# Designing an antibody against a Pantoea LprI family protein

The target is a Pantoea protein of the LprI family of lysozyme inhibitors, and the sequence used may be just one domain of it.

Target sequence: MYGSQKKLGEQYAGIVVDTQRNWLKFRDGQCHLEAFAAKEGSNPYDFTTNLCIYRMDTERTAVLKLLPY

The binder is an antibody Fv, made of heavy-chain and light-chain variable domains. Residues are numbered sequentially along each chain, without a standard antibody scheme.

Starting design: VH: QVQLQQPGAELVKPGASVKLSCKASGYIPPFYAMHWVKQRPGHGLEWIGEIEVGLGLANYNEKIQKKATLTADKSSSTAFMQLSSLTSEDSAVYYCARGLNIFALAVWGAGTTVTVSS VL: DILLTQSPAILSVSPGERVSFSCRASQSVGNALHWYQQRTNGSPRLLIKYASTLASGIPSRFSGSGSGTDFTLSINSVESEDIANYYCQQDYKVPLTFGSGTKLEIK

A model of the two together, with the target as the first chain:
Amino acid sequence: MYGSQKKLGEQYAGIVVDTQRNWLKFRDGQCHLEAFAAKEGSNPYDFTTNLCIYRMDTERTAVLKLLPY
Amino acid sequence: QVQLQQPGAELVKPGASVKLSCKASGYIPPFYAMHWVKQRPGHGLEWIGEIEVGLGLANYNEKIQKKATLTADKSSSTAFMQLSSLTSEDSAVYYCARGLNIFALAVWGAGTTVTVSS
Amino acid sequence: DILLTQSPAILSVSPGERVSFSCRASQSVGNALHWYQQRTNGSPRLLIKYASTLASGIPSRFSGSGSGTDFTLSINSVESEDIANYYCQQDYKVPLTFGSGTKLEIK
Repeated sequence: MYGSQKKLGEQYAGIVVDTQRNWLKFRDGQCHLEAFAAKEGSNPYDFTTNLCIYRMDTERTAVLKLLPY
Repeated sequence: QVQLQQPGAELVKPGASVKLSCKASGYIPPFYAMHWVKQRPGHGLEWIGEIEVGLGLANYNEKIQKKATLTADKSSSTAFMQLSSLTSEDSAVYYCARGLNIFALAVWGAGTTVTVSS
Repeated sequence: DILLTQSPAILSVSPGERVSFSCRASQSVGNALHWYQQRTNGSPRLLIKYASTLASGIPSRFSGSGSGTDFTLSINSVESEDIANYYCQQDYKVPLTFGSGTKLEIK
């Protein structure tokens, strides 16, 4: 079916969008856990979360390069 | 400190398009979502959509007539929303907003007031 | 879409009183429910994230509770600067949705 190929391309894009959204939730939750002992908005909290985000974003960039498109 | 800068006002004619900007400053991670929210005078808040700026991936409120196109420019740390085929029902304040290390929208722009009049 | 119903539409209380805002979701949103304050001519301001966690810089008189479908925002001693509209918002599912709001009046 001709429309099926267009639908598969749109399905792939939709999955990428949803996957990235879910990954952002995971990243932010993980970094909150790593900084949990510090008060939010404090320098130790911000330092810990920024390092965690940098690490996870670097890893994510590498993983995203493995995607077929 | 993360801040979001939006122009204060845009006056446009019916049928025209406008491109609203939202410039982020402060710490800006490679991956984050910028959200756009509409508020008509005397009304509540309506989510338009979000863009994950690292991949340029937009996700829209499908329940609402599609008026918006979201884009981002990483080099200038600016997100954009283009509104097309404007009518008086598009007259509203449009906010950009994002989370700080969480999904809850901790940072909001001051909003751009779009007025559609002939 | 997840509908968020806020009640009442208007709360009118005296300074120093405790006030509670109700938000009910049409289906479970777990703890993915956040509360915002919007003063007249102002931008929304995050008060409570994930149902019960106080946002950075928010006075301790604000608190949140609930999970699933029923959520409450409370101010334990209302001050005049708390005059505003209050919105709940869920980010459990796309599209993100806001409640219709509750206006807090003092006097």

The site is mostly helical. It mixes nonpolar target residues, including V16, V17, W23, L24, I53 and L64, with charged ones, including R21, K25, D28, D57 and the loop residue E40. All structures and effects here are computed, with each outcome resting on a model's assessment of the interface and none on measurement.

## Trial 1: heavy-chain L55F and light-chain S56P

Would these mutations be a step backward for the starting design?

Result: Yes, predicted binding worsens. In CDR-H2, heavy-chain L55 lies against target Q20 and L64, whereas phenylalanine keeps only L64. In CDR-L2, light-chain S56 grazes target E40 and G41, and proline settles against E40. The ring may fit less well than leucine, but either mutation could be responsible. Neither is kept.

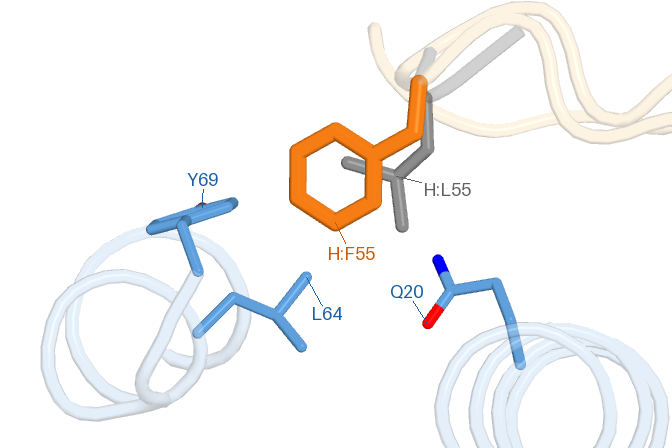
Heavy-chain L55F near target Q20, L64 and Y69, with the old side chain gray, the new one orange and target residues blue. Each close-up shows one of several predicted models, with close polar atoms joined by dashes; the text goes by what most predictions agree on, which may be fewer bonds.

## Trial 2: heavy-chain I102G and light-chain L96I

Does this variant lose affinity for the target?

Result: No, it is predicted to gain affinity. Heavy-chain position 102, in CDR-H3, hydrogen-bonds to target D28 through the backbone with either residue. Light-chain position 96, in CDR-L3, only brushes target R21 before and after. These contacts do not explain the gain, though glycine may let the loop sit more comfortably. Both mutations carry forward.

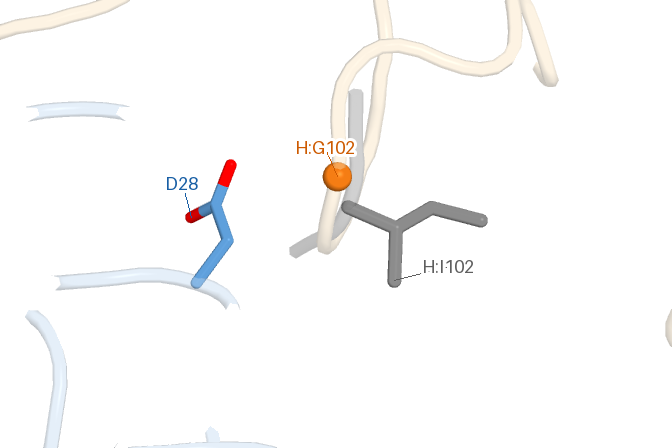
Heavy-chain I102G beside target D28.

## Trial 3: heavy-chain L55K and N101V

If the best design so far acquires these mutations, which way does binding move?

Result: Sharply downward, in the prediction. The model cannot place this variant reliably, so its contacts are unknown. Beforehand, heavy-chain L55 meets target Q20 and L64, and heavy-chain N101 in CDR-H3 hydrogen-bonds to target Y45. Lysine brings charge to a partly nonpolar patch, and valine's side chain cannot hydrogen-bond. Either could hurt, and both are dropped.

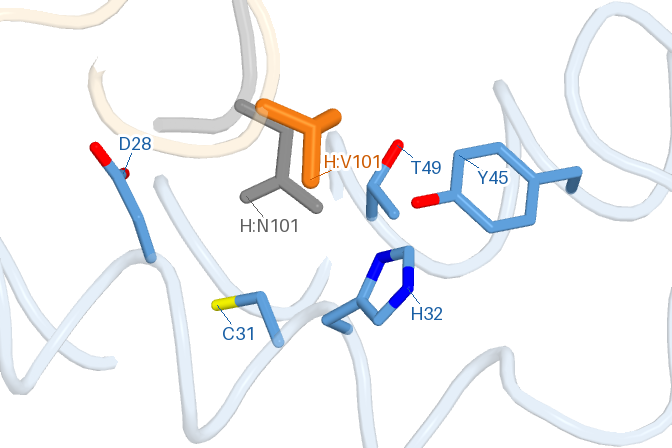
Heavy-chain N101V laid onto the earlier design's pose, near target D28, Y45 and T49.

## Trial 4: light-chain K49G

Is this mutation something I'd regret ordering?

Result: Probably, as modelled binding gets worse. Light-chain K49 is a framework residue that forms a salt bridge with target E40, and glycine makes no lasting contact. Heavy-chain F31 picks up target T61, but heavy-chain L55 loses target L64, and heavy-chain F103 loses target L24 and K25. The charge pair may therefore help hold the wider interface in position. Lysine stays.

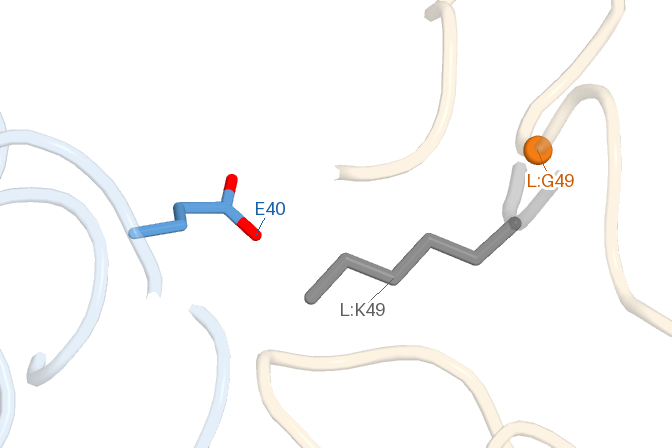
Light-chain K49G beside target E40.

## Trial 5: heavy-chain Y27E and Y32E

Do these mutations raise, lower or preserve binding?

Result: They greatly lower predicted binding, and no dependable pose emerges. Both positions are in CDR-H1, where heavy-chain Y27 rests against target N50 and heavy-chain Y32 lightly touches target L24. Exchanging the rings for carboxylates could be costly on a face that also carries the acidic target residues D28 and D57, though the separate effects are unknown. Both tyrosines remain.

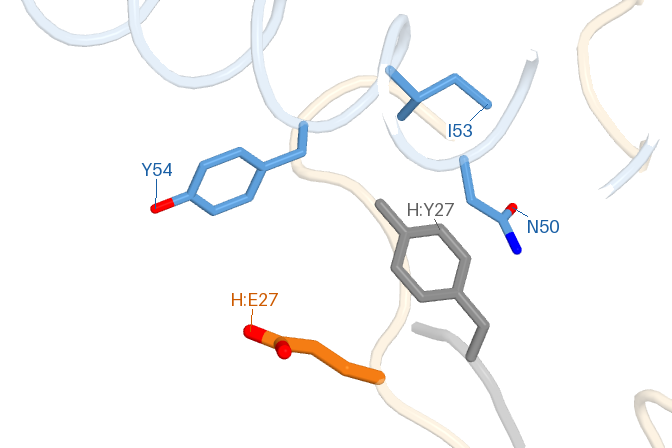
Heavy-chain Y27E laid onto the earlier design's pose, near target N50, I53 and Y54.

## Trial 6: heavy-chain L100K and G102K

Would this CDR-H3 pair be a step backward?

Result: Yes, computed binding weakens. Heavy-chain L100 skims target I53, while lysine there finds no stable partner. Lysine at heavy-chain 102 might seem suited to target D28, but the backbone hydrogen bond gives way to a glancing contact. Heavy-chain F103 also loses target L24, although heavy-chain F31 gains target T61. The loop may be seated less well, and the pair is discarded.

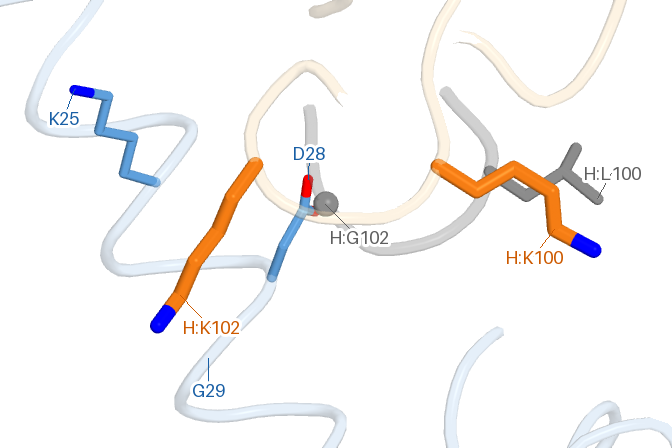
Heavy-chain L100K and G102K with target K25, D28 and G29.

## Trial 7: heavy-chain L100I and G102K

Does this variant lose affinity?

Result: Yes, the predicted loss is large. Isoleucine at heavy-chain 100 gives up leucine's faint contact with target I53. Heavy-chain K102 now lies against target H32, again without the bond to target D28, and heavy-chain F31 again gains target T61.

That missing bond is a plausible shared cost in both K102 variants. They differ only at position 100, so isoleucine fares worse than lysine in this setting, for reasons the contacts do not show. Neither mutation is retained.

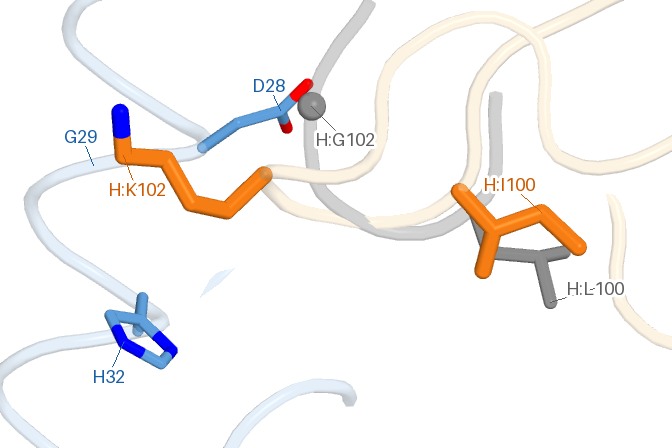
Heavy-chain L100I and G102K with target D28, G29 and H32.

## Trial 8: heavy-chain E52V and F103S

With these mutations added to the best design so far, where does binding go?

Result: Most likely far downward, and the model finds no trustworthy arrangement of the complex. Beforehand, heavy-chain E52 in CDR-H2 leans on target Q20, and heavy-chain F103 in CDR-H3 covers target R21, L24 and K25. A phenyl ring suits leucine and the hydrocarbon stems of arginine and lysine, which serine is too small to span. That is a plausible cause, but E52V may contribute. Both are set aside.

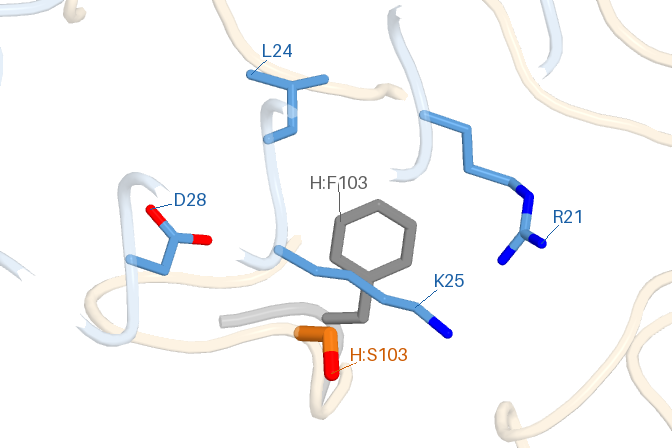
Heavy-chain F103S with target R21, L24, K25 and D28.

## Trial 9: heavy-chain P30K and light-chain A32D

Would I regret ordering this pair?

Result: No, it improves predicted binding. Heavy-chain P30 in CDR-H1 sits against target D57. Lysine keeps that contact and adds a backbone hydrogen bond to D57 and a hydrogen bond to target T61. Unlike proline, it has a backbone NH to donate.

In CDR-L1, light-chain A32 has no persistent contact, while aspartate just reaches the oppositely charged target K25. The new hydrogen bonds look the likelier explanation, but the mutations are not tested separately. Both carry forward.

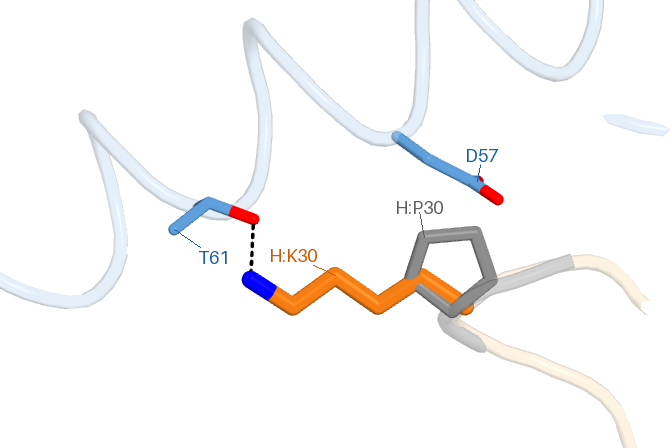
Heavy-chain P30K with target D57 and T61.

## Trial 10: heavy-chain L55H and light-chain D91E

Is binding raised, lowered or preserved by these mutations?

Result: It is lowered substantially in the model. Histidine at heavy-chain 55 keeps target L64 but trades target Q20 for V16. In CDR-L3, light-chain D91 only grazes target R21 and K25, whereas the longer glutamate forms salt bridges with both and a backbone hydrogen bond to R21.

On the heavy chain, K30 gains packing with target T61, N59 reaches target V17, and N101 exchanges contact with target T49 for a hydrogen bond to Y45. These mostly attractive contacts do not explain the decline, so new salt bridges are no guarantee of improvement. Neither mutation is kept.

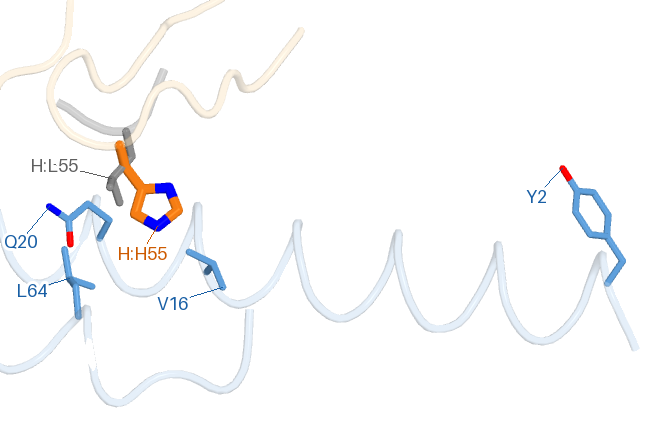
Heavy-chain L55H with target V16, Q20 and L64.

## Trial 11: heavy-chain A33F

Would this mutation set the binder back?

Result: No, it is a predicted step forward. Heavy-chain A33 in CDR-H1 scarcely reaches target L24, while phenylalanine fits against target V17, R21 and L24. The ring probably fills space over a largely nonpolar patch. The gain comes even though heavy-chain N101 loses target T49 and light-chain V94 loses target R21. A33F joins the best design so far.

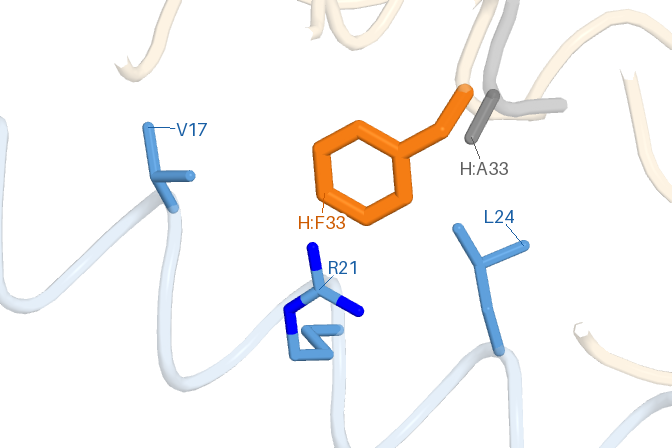
Heavy-chain A33F with target V17, R21 and L24.

## Trial 12: heavy-chain P29R and E50Y

Does this variant give up affinity?

Result: Yes, predicted affinity is lost. Arginine at heavy-chain 29 in CDR-H1 keeps proline's contact with target I53 but brings positive charge close to target R27. In CDR-H2, tyrosine replaces the salt bridge from heavy-chain E50 to target R21 with simple packing. Both changes look electrostatically unfavorable. Added packing of heavy-chain K30 with target T61, and a backbone hydrogen bond between light-chain D91 and target R21, apparently do not compensate. The pair is dropped.

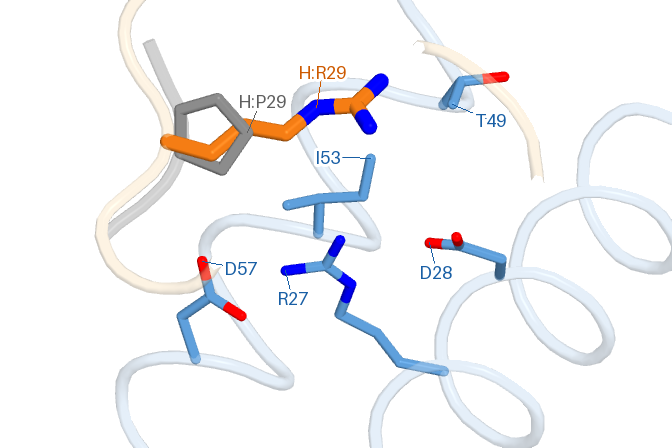
Heavy-chain P29R with target R27, I53 and D57.

## Trial 13: heavy-chain F33Y

If the best design so far takes this mutation, which way does binding move?

Result: Downward, the model predicts. Tyrosine keeps phenylalanine's contacts with target R21 and L24 but loses target V17. Its hydroxyl may be too polar or bulky for this spot. The decline comes despite new packing of heavy-chain K30, E52 and L55 against target T61, L24 and L64, respectively. Phenylalanine stays.

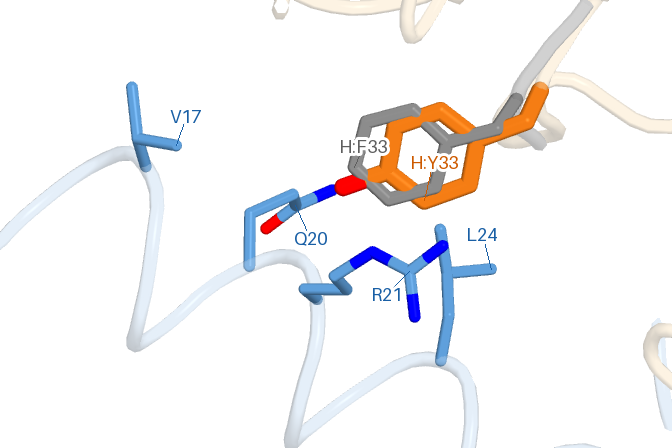
Heavy-chain F33Y with target V17, Q20, R21 and L24.

## Trial 14: heavy-chain Y27N

Is this a mutation I'd regret ordering?

Result: Not really, as predicted binding is about the same. Heavy-chain Y27 lies against target N50 and I53, whereas asparagine hydrogen-bonds to N50. Heavy-chain P29 loses target I53, and heavy-chain L55 gains target L64. The polar bond may offset the lost packing, which suggests that a ring is dispensable here. With no clear gain, tyrosine remains.

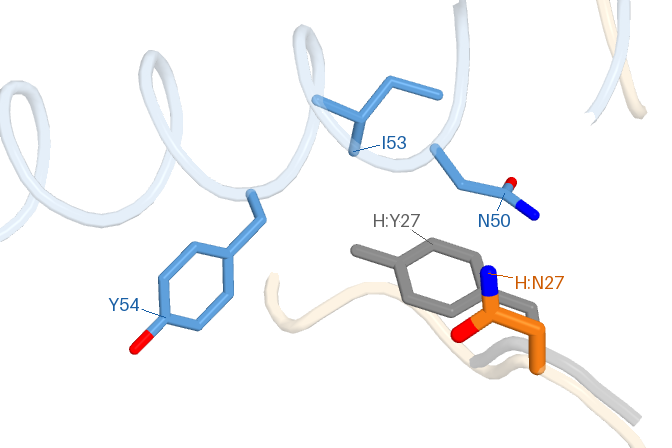
Heavy-chain Y27N with target N50, I53 and Y54.

## Trial 15: heavy-chain F33Y and light-chain D32Q

Does this pair raise, lower or preserve binding?

Result: It lowers computed binding. Heavy-chain Y33 again holds target R21 and L24 without V17, and heavy-chain L55 gains target L64. Light-chain D32 has no consistent contact in the best design so far, and glutamine only brushes target K25. Since F33Y is unfavorable alone, it probably explains this decline too. Neither mutation is kept.

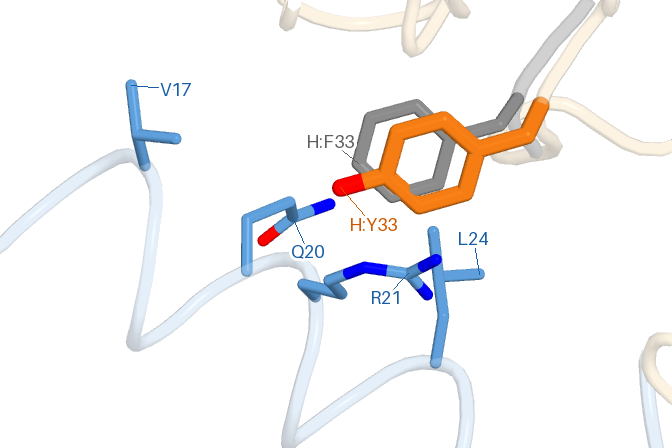
Heavy-chain F33Y beside target V17, Q20, R21 and L24.

## What this target wants from a binder

The best design overall comes from trial 11 and carries heavy-chain P30K, A33F and I102G with light-chain A32D and L96I. Its interface is modelled with confidence, and its predicted binding is far better than the starting design's.

Final design: VH: QVQLQQPGAELVKPGASVKLSCKASGYIPKFYFMHWVKQRPGHGLEWIGEIEVGLGLANYNEKIQKKATLTADKSSSTAFMQLSSLTSEDSAVYYCARGLNGFALAVWGAGTTVTVSS VL: DILLTQSPAILSVSPGERVSFSCRASQSVGNDLHWYQQRTNGSPRLLIKYASTLASGIPSRFSGSGSGTDFTLSINSVESEDIANYYCQQDYKVPITFGSGTKLEIK

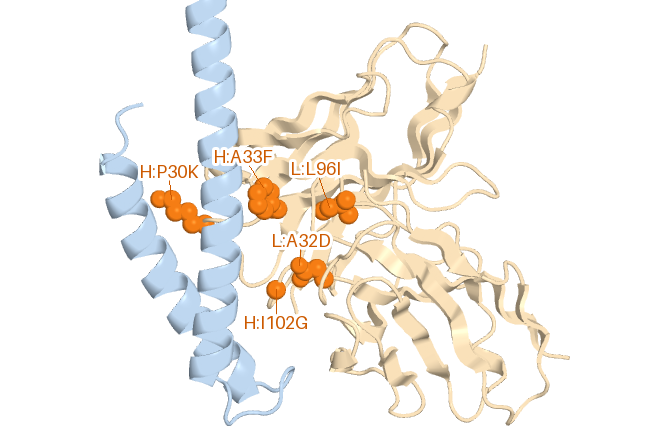
The final complex, with the target pale blue, the binder pale orange and side chains that differ from the start as orange spheres.

The predictions favor nonpolar rings against the target's helices. Heavy-chain F33 covers target V17, R21 and L24, and outperforms both alanine and tyrosine. Heavy-chain F103 covers target R21, L24 and K25. Heavy-chain F31, never mutated, meets target W23, D57, R60 and L64 and makes a backbone hydrogen bond to R27.

They also favor specific polar partners. Light-chain K49 pairs with target E40, and heavy-chain E50 with target R21. Heavy-chain K30 hydrogen-bonds to target D57 and T61, and heavy-chain G102 to target D28. The evidence is direct for K49, while the others change only alongside another mutation. Heavy-chain 27 accepts tyrosine or asparagine beside target N50.

The predictions argue against removing light-chain K49 or adding a hydroxyl to heavy-chain F33. More tentatively, because these come from paired mutations, they discourage replacing heavy-chain L55, shrinking heavy-chain F103, and placing lysine at heavy-chain 102, arginine at heavy-chain 29 or glutamates at heavy-chain 27 and 32.